Interviewer: How does a small helical protein grip a surface where exposed leucines and a proline lie among charged side chains and loop backbone? That is the problem at this site on a HIT family hydrolase from Bacillales.

The target's sequence is: MEQQCLGCSLAQSKLPVHKIYENDYISCFLDHDPYNEGHVLILPKAHIVEFDTMDEDTTKAVMDATKLISRAVKLAYQPDGITVCQNGGTFNELTHYHMHVVPRYEGDDFADFYNDVPLENDELKQKLPETAKVLSKVVEDITYNIR

The starting minibinder, 66 residues long, is: RKYLENEQDKKLALFLFSQAKSKGEDVDPEEDAKMINEEELKELFMYLASNGMLTYREADKFFQSQ

A model of the two together, with the target as the first chain:
């Protein structure tokens, strides 16, 4: 009946994404306008806007997924570091809550991440299907070894 | 061929074709939106997003206006 927000549609697979991992609580998929290869968004499947309104179970699921994705990105790309961040209010490009996991390298101008202008790195955008395959495989390997 | 039945999906189709036209694609939003199914709607969304013709901010604004 009610069309949910864009973030709900993305997290619940009603609109297509380059998905890496999901469970009952969250969906992890690549940003369409990535800062670097392996830039992942983690969204709750429930409609949650602000971080401080999130229930305990969903909060745990988001943080567990953030750790898992950070580990997968490190294994796949050996970045110099990982930025984990979230924006809120008028600084969100997508009102549905989402956590960013961003691989970073020395020399990157990370101020571009906060610009109001699309990054539009065509090479990274064209690679998104392959990037998703790579990261999905790494996540599967991690989760199989834990279980 | 099963066309869109959901009113929100019909509005989304019109929005996506209008976005495409505004970015220079040779489309007729009102006529073309009548002619797609659910799978084609998803493909259009991915096409626009992947080609820099639609940002998440723009799409989110549309969803909030509904």
């Amino acid at each position: 009946m009610e069309q949910q927000c864009l973030g709900c549609s993305l997290a619940q697979s009603k609109l297509p994404v380059h998905k890496i991992y999901e469970n009952d609580y969250i969906s992890c998929f690549l940003d369409h306008d990535p800062y670097n290869e392996g830039h992942v968004l983690i969204l709750p499947k429930a409609h949650i806007v602000e971080f401080d309104t999130m229930d305990e179970d969903t909060t745990k699921a988001v943080m567990d997924a953030t750790k898992l994705i950070s580990r997968a990105v490190k294994l796949a790309y050996q970045p110099d570091g990982i930025t984990v961040c979230q924006n809120g209010g008028t600084f969100n490009e997508l009102t549905h809550y989402h956590m960013h996991v961003v691989p970073r390298y020395e020399g990157d101008d990370f101020a571009d991440f906060y610009n109001d202008v699309p990054l539009e790195n065509d090479e990274l955008k064209q690679k998104l299907p392959e990037t998703a395959k790579v990261l999905s495989k790494v996540v599967e390997d991690i989760t199989y070894n834990i279980r | 061929r099963k066309y869109l039945e959901n009113e929100q999906d019909k509005k989304l189709a019109l929005f996506l074709f209008s976005q495409a036209k505004s970015k220079g694609e040779d489309v007729d939003p009102e006529e073309d939106a009548k002619m797609i199914n659910e799978e084609e709607l998803k493909e259009l969304f991915m096409y626009l997003a992947s080609n820099g013709m639609l940002t998440y901010r723009e799409a989110d604004k549309f969803f909030q206006s509904q």

Designer: It has to cover the greasy parts without stranding the polar ones. Every structure and binding effect we discuss is computed, not measured.

Interviewer: Take S50→W in the binder's third helix, where serine just grazes target K125. Worth it?

Designer: Probably not; binding is predicted to fall sharply. Tryptophan lies against target P16, V17 and H18, and binder R57 gains a salt bridge to target D116, but binder M46 loses V17 and H18. The big ring seems to displace a neighbour that already covers that surface.

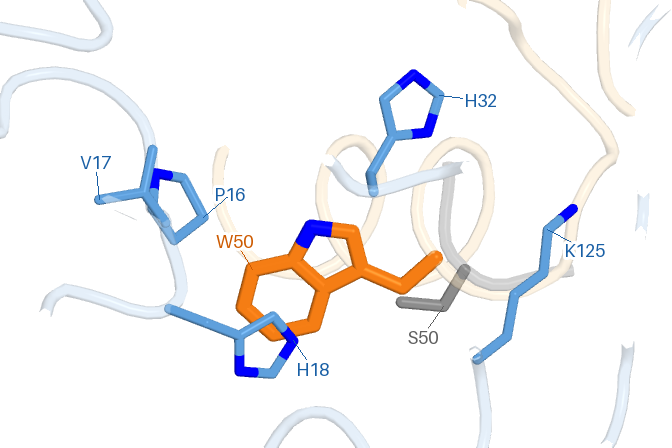
S50→W near target P16, V17, H18 and K125, with the old side chain gray, the new one orange and target residues blue. These views use one predicted model apiece and draw its polar contacts as dashes; some don't hold up in repeat predictions, and the text doesn't count them.

Interviewer: What's your verdict on K42→Q, S50→K and A59→I together? K42 rests on target P16, S50 grazes K125, and A59, in the binder's fourth helix, touches target L6.

Designer: A major hindrance, as modelled. Q42 keeps P16 and adds a hydrogen bond to the target's K14 backbone, I59 keeps L6, and K50 only brushes K125 and Q126. Lysine beside lysine may be unfavorable, but the contacts don't explain the loss.

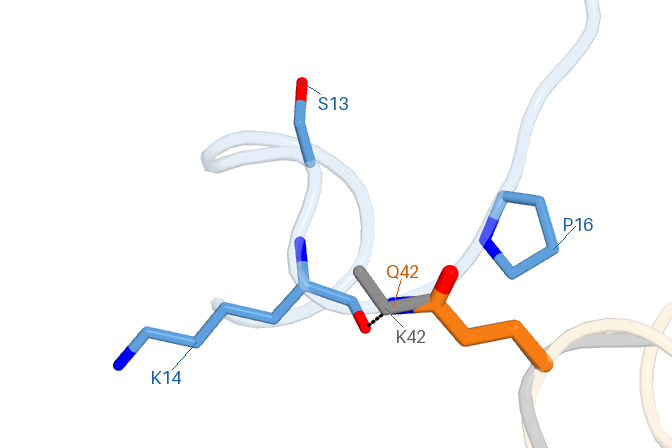
K42→Q beside target S13, K14 and P16.

Interviewer: What's the outcome of L12→M, R57→L and F63→E? L12, in the binder's first helix, skims target L15. In its fourth, R57 lies against target E93 and hydrogen-bonds to the N92 and E93 backbone, while F63 covers C5, L6 and L15.

Designer: A large predicted reduction, with no dependable bound arrangement. Putting a charge on that greasy patch is a plausible cause, though F63→E isn't isolated.

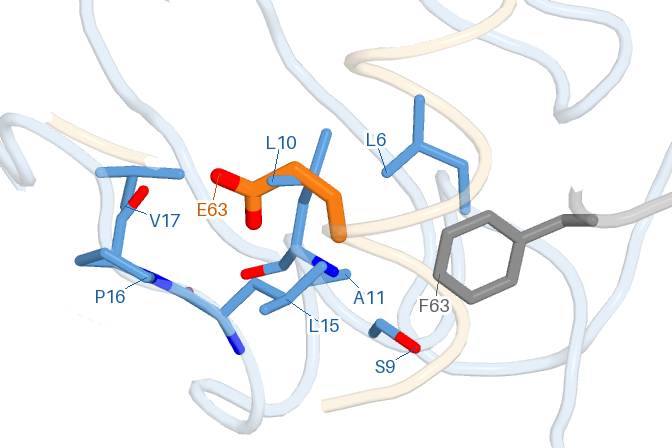
F63→E laid onto the earlier pose, near target L6, L10 and L15.

Interviewer: Is R57→I with A59→G and D60→S worthwhile? R57 holds target N92 and E93, A59 touches L6, and D60 sits against L94 and hydrogen-bonds to T95.

Designer: Probably not; expected binding drops steeply, and the binder's placement becomes uncertain. Glycine can loosen a helix and serine may fall short of T95, but I can't separate these effects.

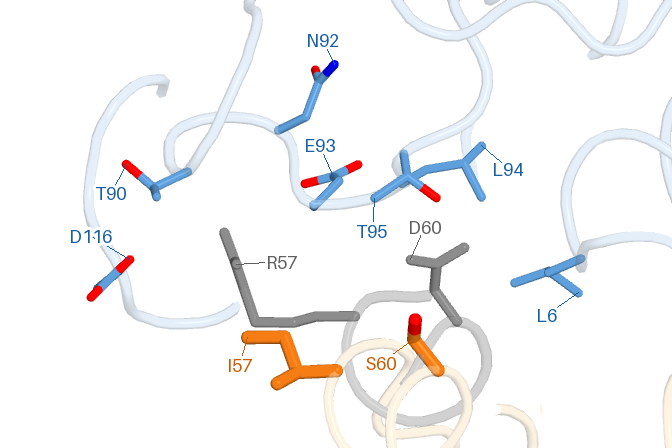
R57→I and D60→S laid onto the earlier pose, near target N92, E93, L94 and T95.

Interviewer: Do L12→F, E43→A and R57→K help or hinder? L12 skims target L15, E43 in the third helix has no lasting partner, and R57 holds target N92 and E93.

Designer: Neither, really, in the prediction. F12 settles against L15, A43 stays unengaged, and K57 trades arginine's contacts for a salt bridge to target D116. Gains and losses may cancel.

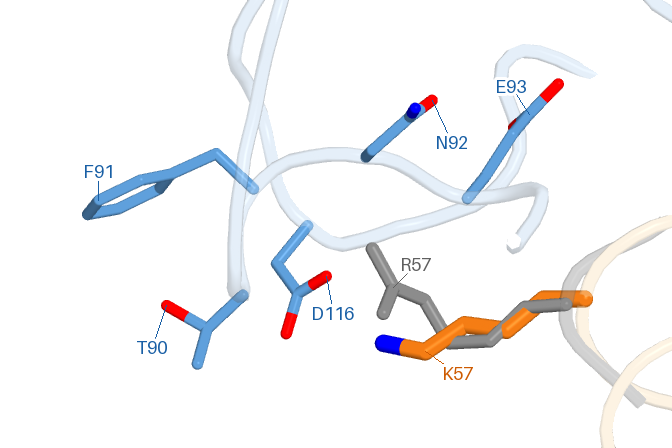
R57→K near target N92, E93 and D116.

Interviewer: What comes of A49→E? That third-helix alanine makes only glancing contact with target H32 and K125.

Designer: No meaningful shift is predicted. Glutamate leans on H32 and hydrogen-bonds to it, a backbone hydrogen bond forms with K125, and binder R57 pairs with target D116. The cost of taking water away from a carboxylate may offset all that.

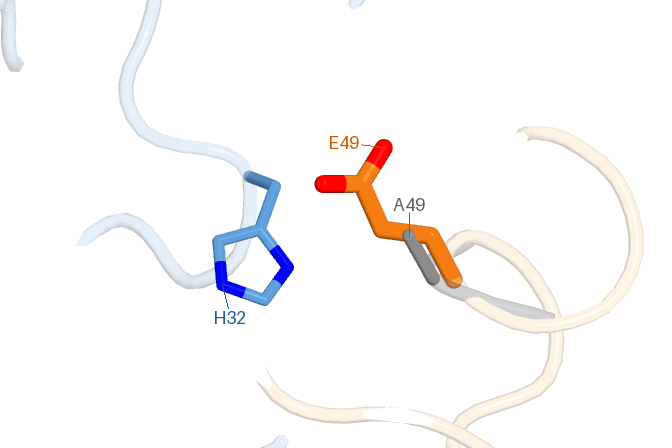
A49→E beside target H32.

Interviewer: Are K42→N, F45→Y and R57→A worth making? K42 rests on target P16, F45 in the third helix spans L6, L10, L15 and P16, and R57 holds N92 and E93.

Designer: Not for binding; no change is expected. N42 keeps P16, Y45 loses only L6, and A57 hardly reaches E93. Meanwhile binder Y56 gains target L41 and a hydrogen bond to the H32 backbone, perhaps compensating. Arginine appears dispensable in this combination.

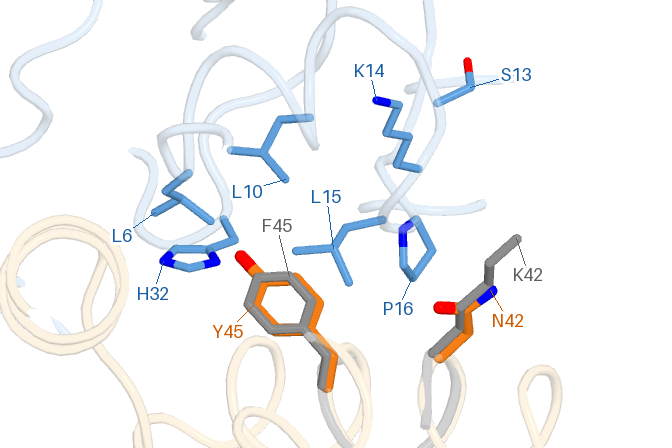
F45→Y and K42→N near target L6, L10, L15 and P16.

Interviewer: Your verdict on Y56→D? This fourth-helix tyrosine lies across target L6, L10 and H32.

Designer: A severe hindrance to predicted binding, leaving no convincing complex. As a lone mutation it is informative: a short, charged side chain presumably cannot replace a ring covering leucines and a histidine.

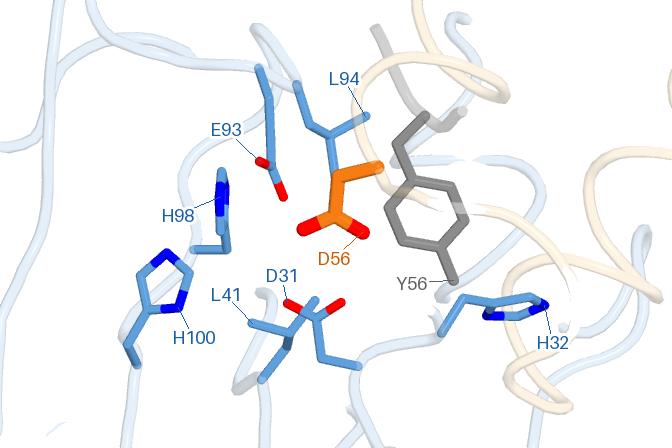
Y56→D laid onto the earlier pose, near target H32, L41 and L94.

Interviewer: What results from E25→V, S50→T and R57→K? E25 is in a binder loop with no steady partner, S50 grazes target K125, and R57 holds N92 and E93.

Designer: A predicted improvement, so all three enter the baseline. V25 stays unengaged, T50 brushes K125 and Q126, and K57 lies against E93 while forming a salt bridge to target D116. Lysine suits those acidic neighbours, but it also appeared in a neutral variant, so I can't credit it alone.

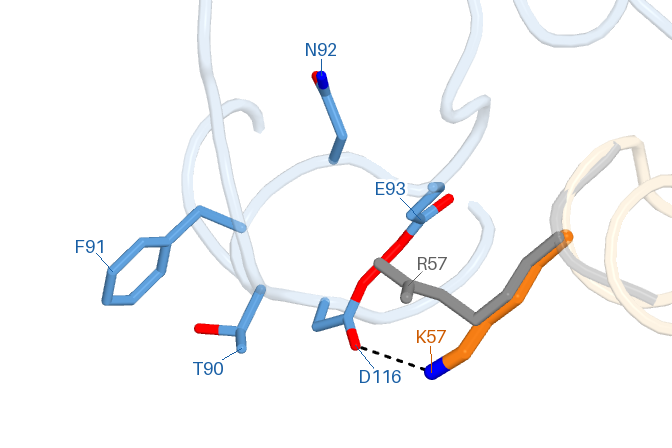
R57→K with target N92, E93 and D116.

Interviewer: From that baseline, are M46→L, A59→S and F63→Y worth it? M46 in the third helix covers target P16, V17 and H18, A59 touches L6, and F63 contacts Q4, C5, L6 and L15.

Designer: Probably not; modelled binding falls heavily and the docking is unreliable. Branched leucine may fit less well than flexible methionine, or serine may dislike L6, but this variant can't assign blame.

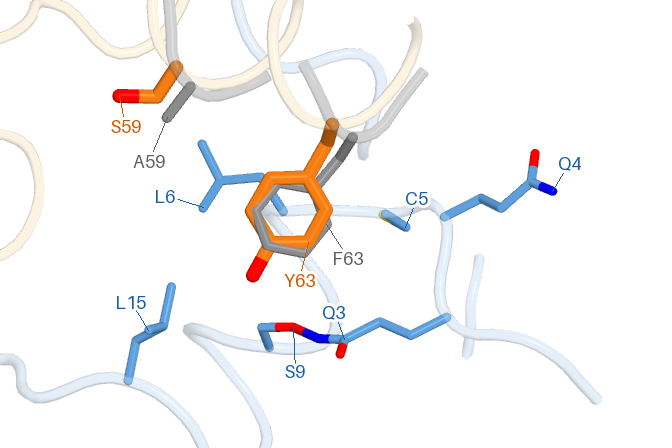
F63→Y and A59→S near target Q4, C5, L6 and L15.

Interviewer: And F63→Y alone, replacing the ring on target Q4, C5, L6 and L15: help or hindrance?

Designer: Neither, by the prediction. Tyrosine loses L15 but keeps the rest, so the hydroxyl seems tolerable. That points to M46→L, A59→S or the combination as the previous variant's problem. The baseline keeps phenylalanine.

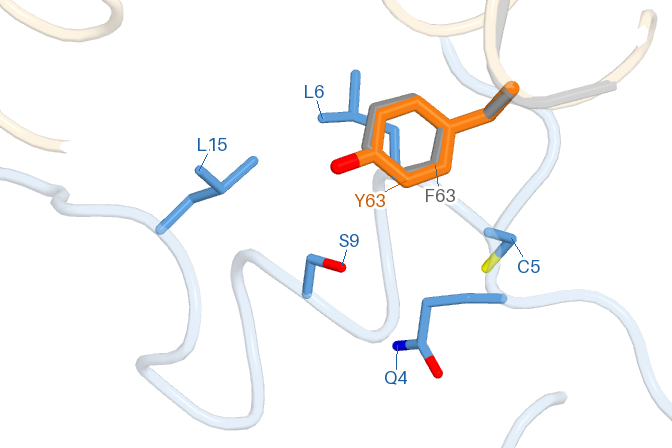
F63→Y beside target Q4, C5, L6 and L15.

Interviewer: What happens with L12→E, K57→L and Q64→E? L12 skims target L15, K57 engages E93 and D116, and Q64 in the fourth helix hydrogen-bonds to T95.

Designer: A large computed reduction. E12 still skims L15, L57 keeps E93 without the salt bridge, and E64 loses the hydrogen bond. Alanine at 57 was tolerated earlier, so the missing bridge may not be the whole explanation. Added negative charge facing an acidic region could contribute.

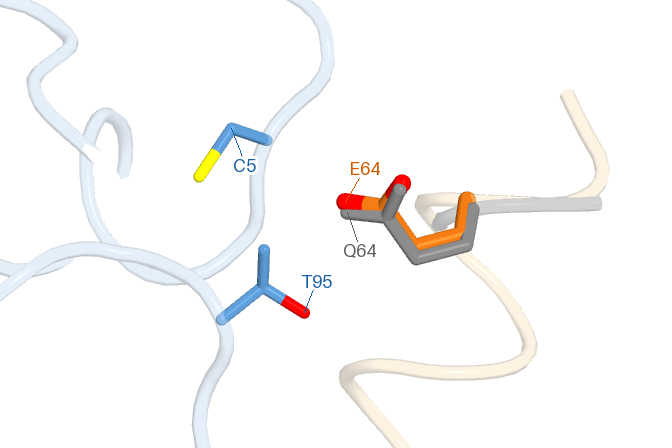
Q64→E near target C5 and T95.

Interviewer: Is there value in F45→M, L54→K and F63→Y? F45 spans target L6, L10, L15 and P16, L54 in a binder loop grazes H32, and F63 covers Q4, C5, L6 and L15.

Designer: Probably not; predicted binding is far weaker, with no settled orientation. Since F63→Y alone is neutral, suspicion falls on losing the broad ring at 45, adding charge at 54, or both.

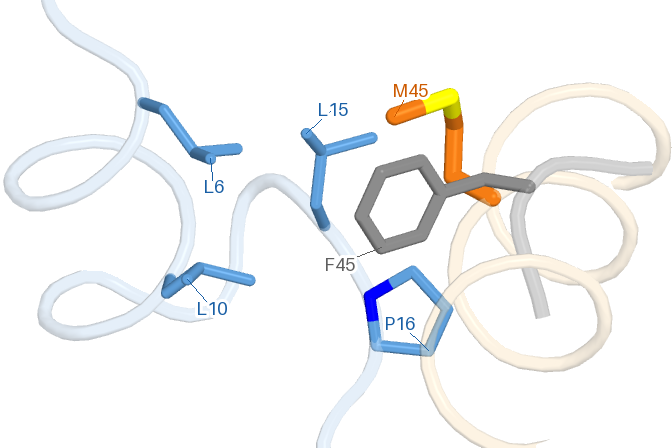
F45→M laid onto the earlier pose, near target L6, L10, L15 and P16.

Interviewer: How do you judge F45→K, A59→Y and D60→H? F45 covers the target's leucines and P16, A59 touches L6, and D60 engages L94 and T95.

Designer: A serious predicted hindrance, and the binder can't be placed with confidence. Charge on the greasy patch, crowding at 59 and disrupted bonding to T95 are all plausible, and none is isolated.

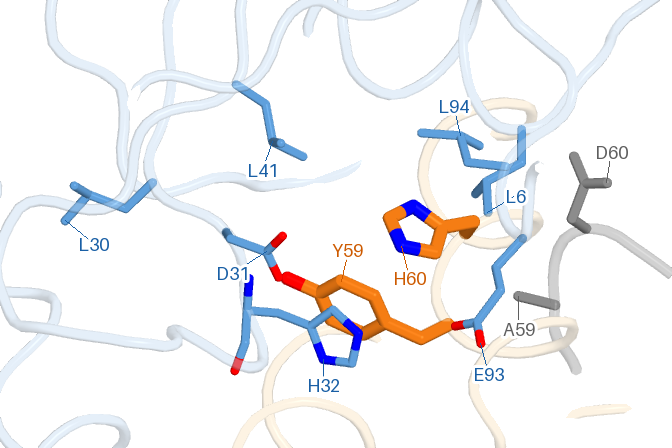
D60→H and A59→Y laid onto the earlier pose, near target L6, E93 and L94.

Interviewer: What's the effect of T50→H? Threonine lightly touches target K125 and Q126.

Designer: A predicted reduction, though milder than the steep ones. Histidine hydrogen-bonds to target H18, which evidently doesn't pay for the change. Taken with the tryptophan and lysine variants, this suggests position 50 prefers something small.

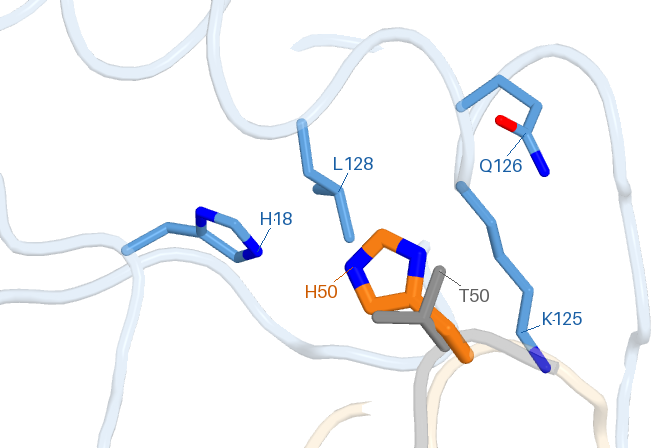
T50→H near target H18, K125 and Q126.

Interviewer: A49→L, where alanine now has a backbone hydrogen bond with target K125. Worth it?

Designer: Probably, yes. A gain is predicted, and it joins the baseline. Leucine keeps that bond and nestles against target H32. Binder K57 gains a backbone hydrogen bond with target E93, while binder A59 leaves L6. Glutamate also reached H32, on the earlier baseline, without benefit, so leucine's advantage may be covering the ring without burying a charge.

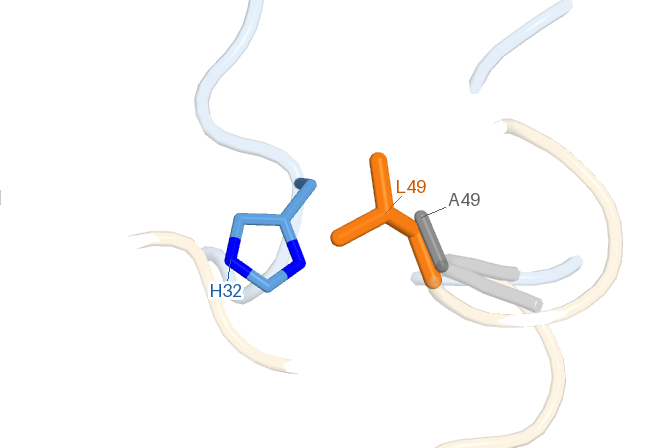
A49→L beside target H32.

Interviewer: Does Q8→D help or hinder? This first-helix glutamine skirts target Q3 and Q4.

Designer: Neither, as computed. Aspartate just grazes Q3, and binder K57 loses its backbone bond to target E93. Position 8 seems too peripheral to matter much.

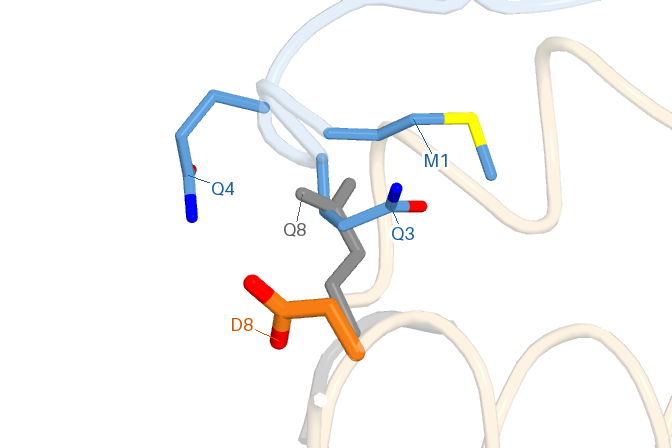
Q8→D near target M1, Q3 and Q4.

Interviewer: What's the outcome of Q8→D with I36→M and N37→T? Q8 skirts target Q3 and Q4, and the other two sit in a binder loop without steady target contact.

Designer: No meaningful shift is expected. D8 brushes target M1 and E2, while M36 and T37 stay off the interface, which probably explains the indifference. The baseline stands.

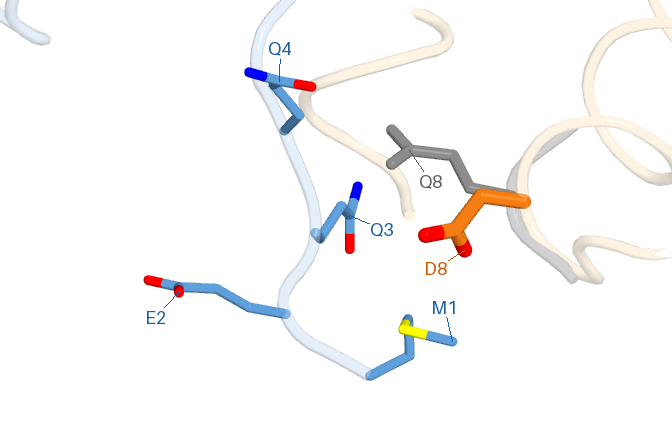
Q8→D near target M1, E2, Q3 and Q4.

Interviewer: So which design comes out best?

Designer: The one carrying E25→V, A49→L, S50→T and R57→K. It has a confidently modelled interface and is predicted to bind better than the start.

Its sequence is: RKYLENEQDKKLALFLFSQAKSKGVDVDPEEDAKMINEEELKELFMYLLTNGMLTYKEADKFFQSQ

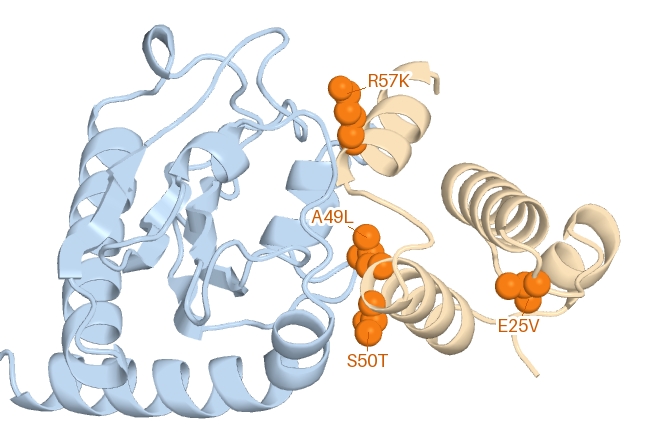
The whole final complex, with the target pale blue, the binder pale orange and side chains that differ from the start as orange spheres.

Interviewer: What does this target want from a binder?

Designer: The predictions favor aromatic rings at binder positions 45, 56 and 63, covering the target patch around L6, L10, L15 and P16, with Y56 also reaching H32. Tyrosine appears tolerable at 45 and 63. Beside them, they favor keeping methionine at 46 over target P16, V17 and H18, and placing leucine at 49 against H32.

On the polar side, the best design has binder K57 facing target E93 and D116, with binder D60 and Q64 hydrogen-bonding to target T95, although their individual contributions aren't isolated. Position 50 does best with a small side chain, and alanine remains the cautious choice at 59.

The predictions argue against bulk at 50 and against charge in place of the aromatic rings, most directly at 56. An extra hydrogen bond alone is no reason to expect tighter binding; the clearest predicted gain from a single mutation comes from extending nonpolar cover onto target H32.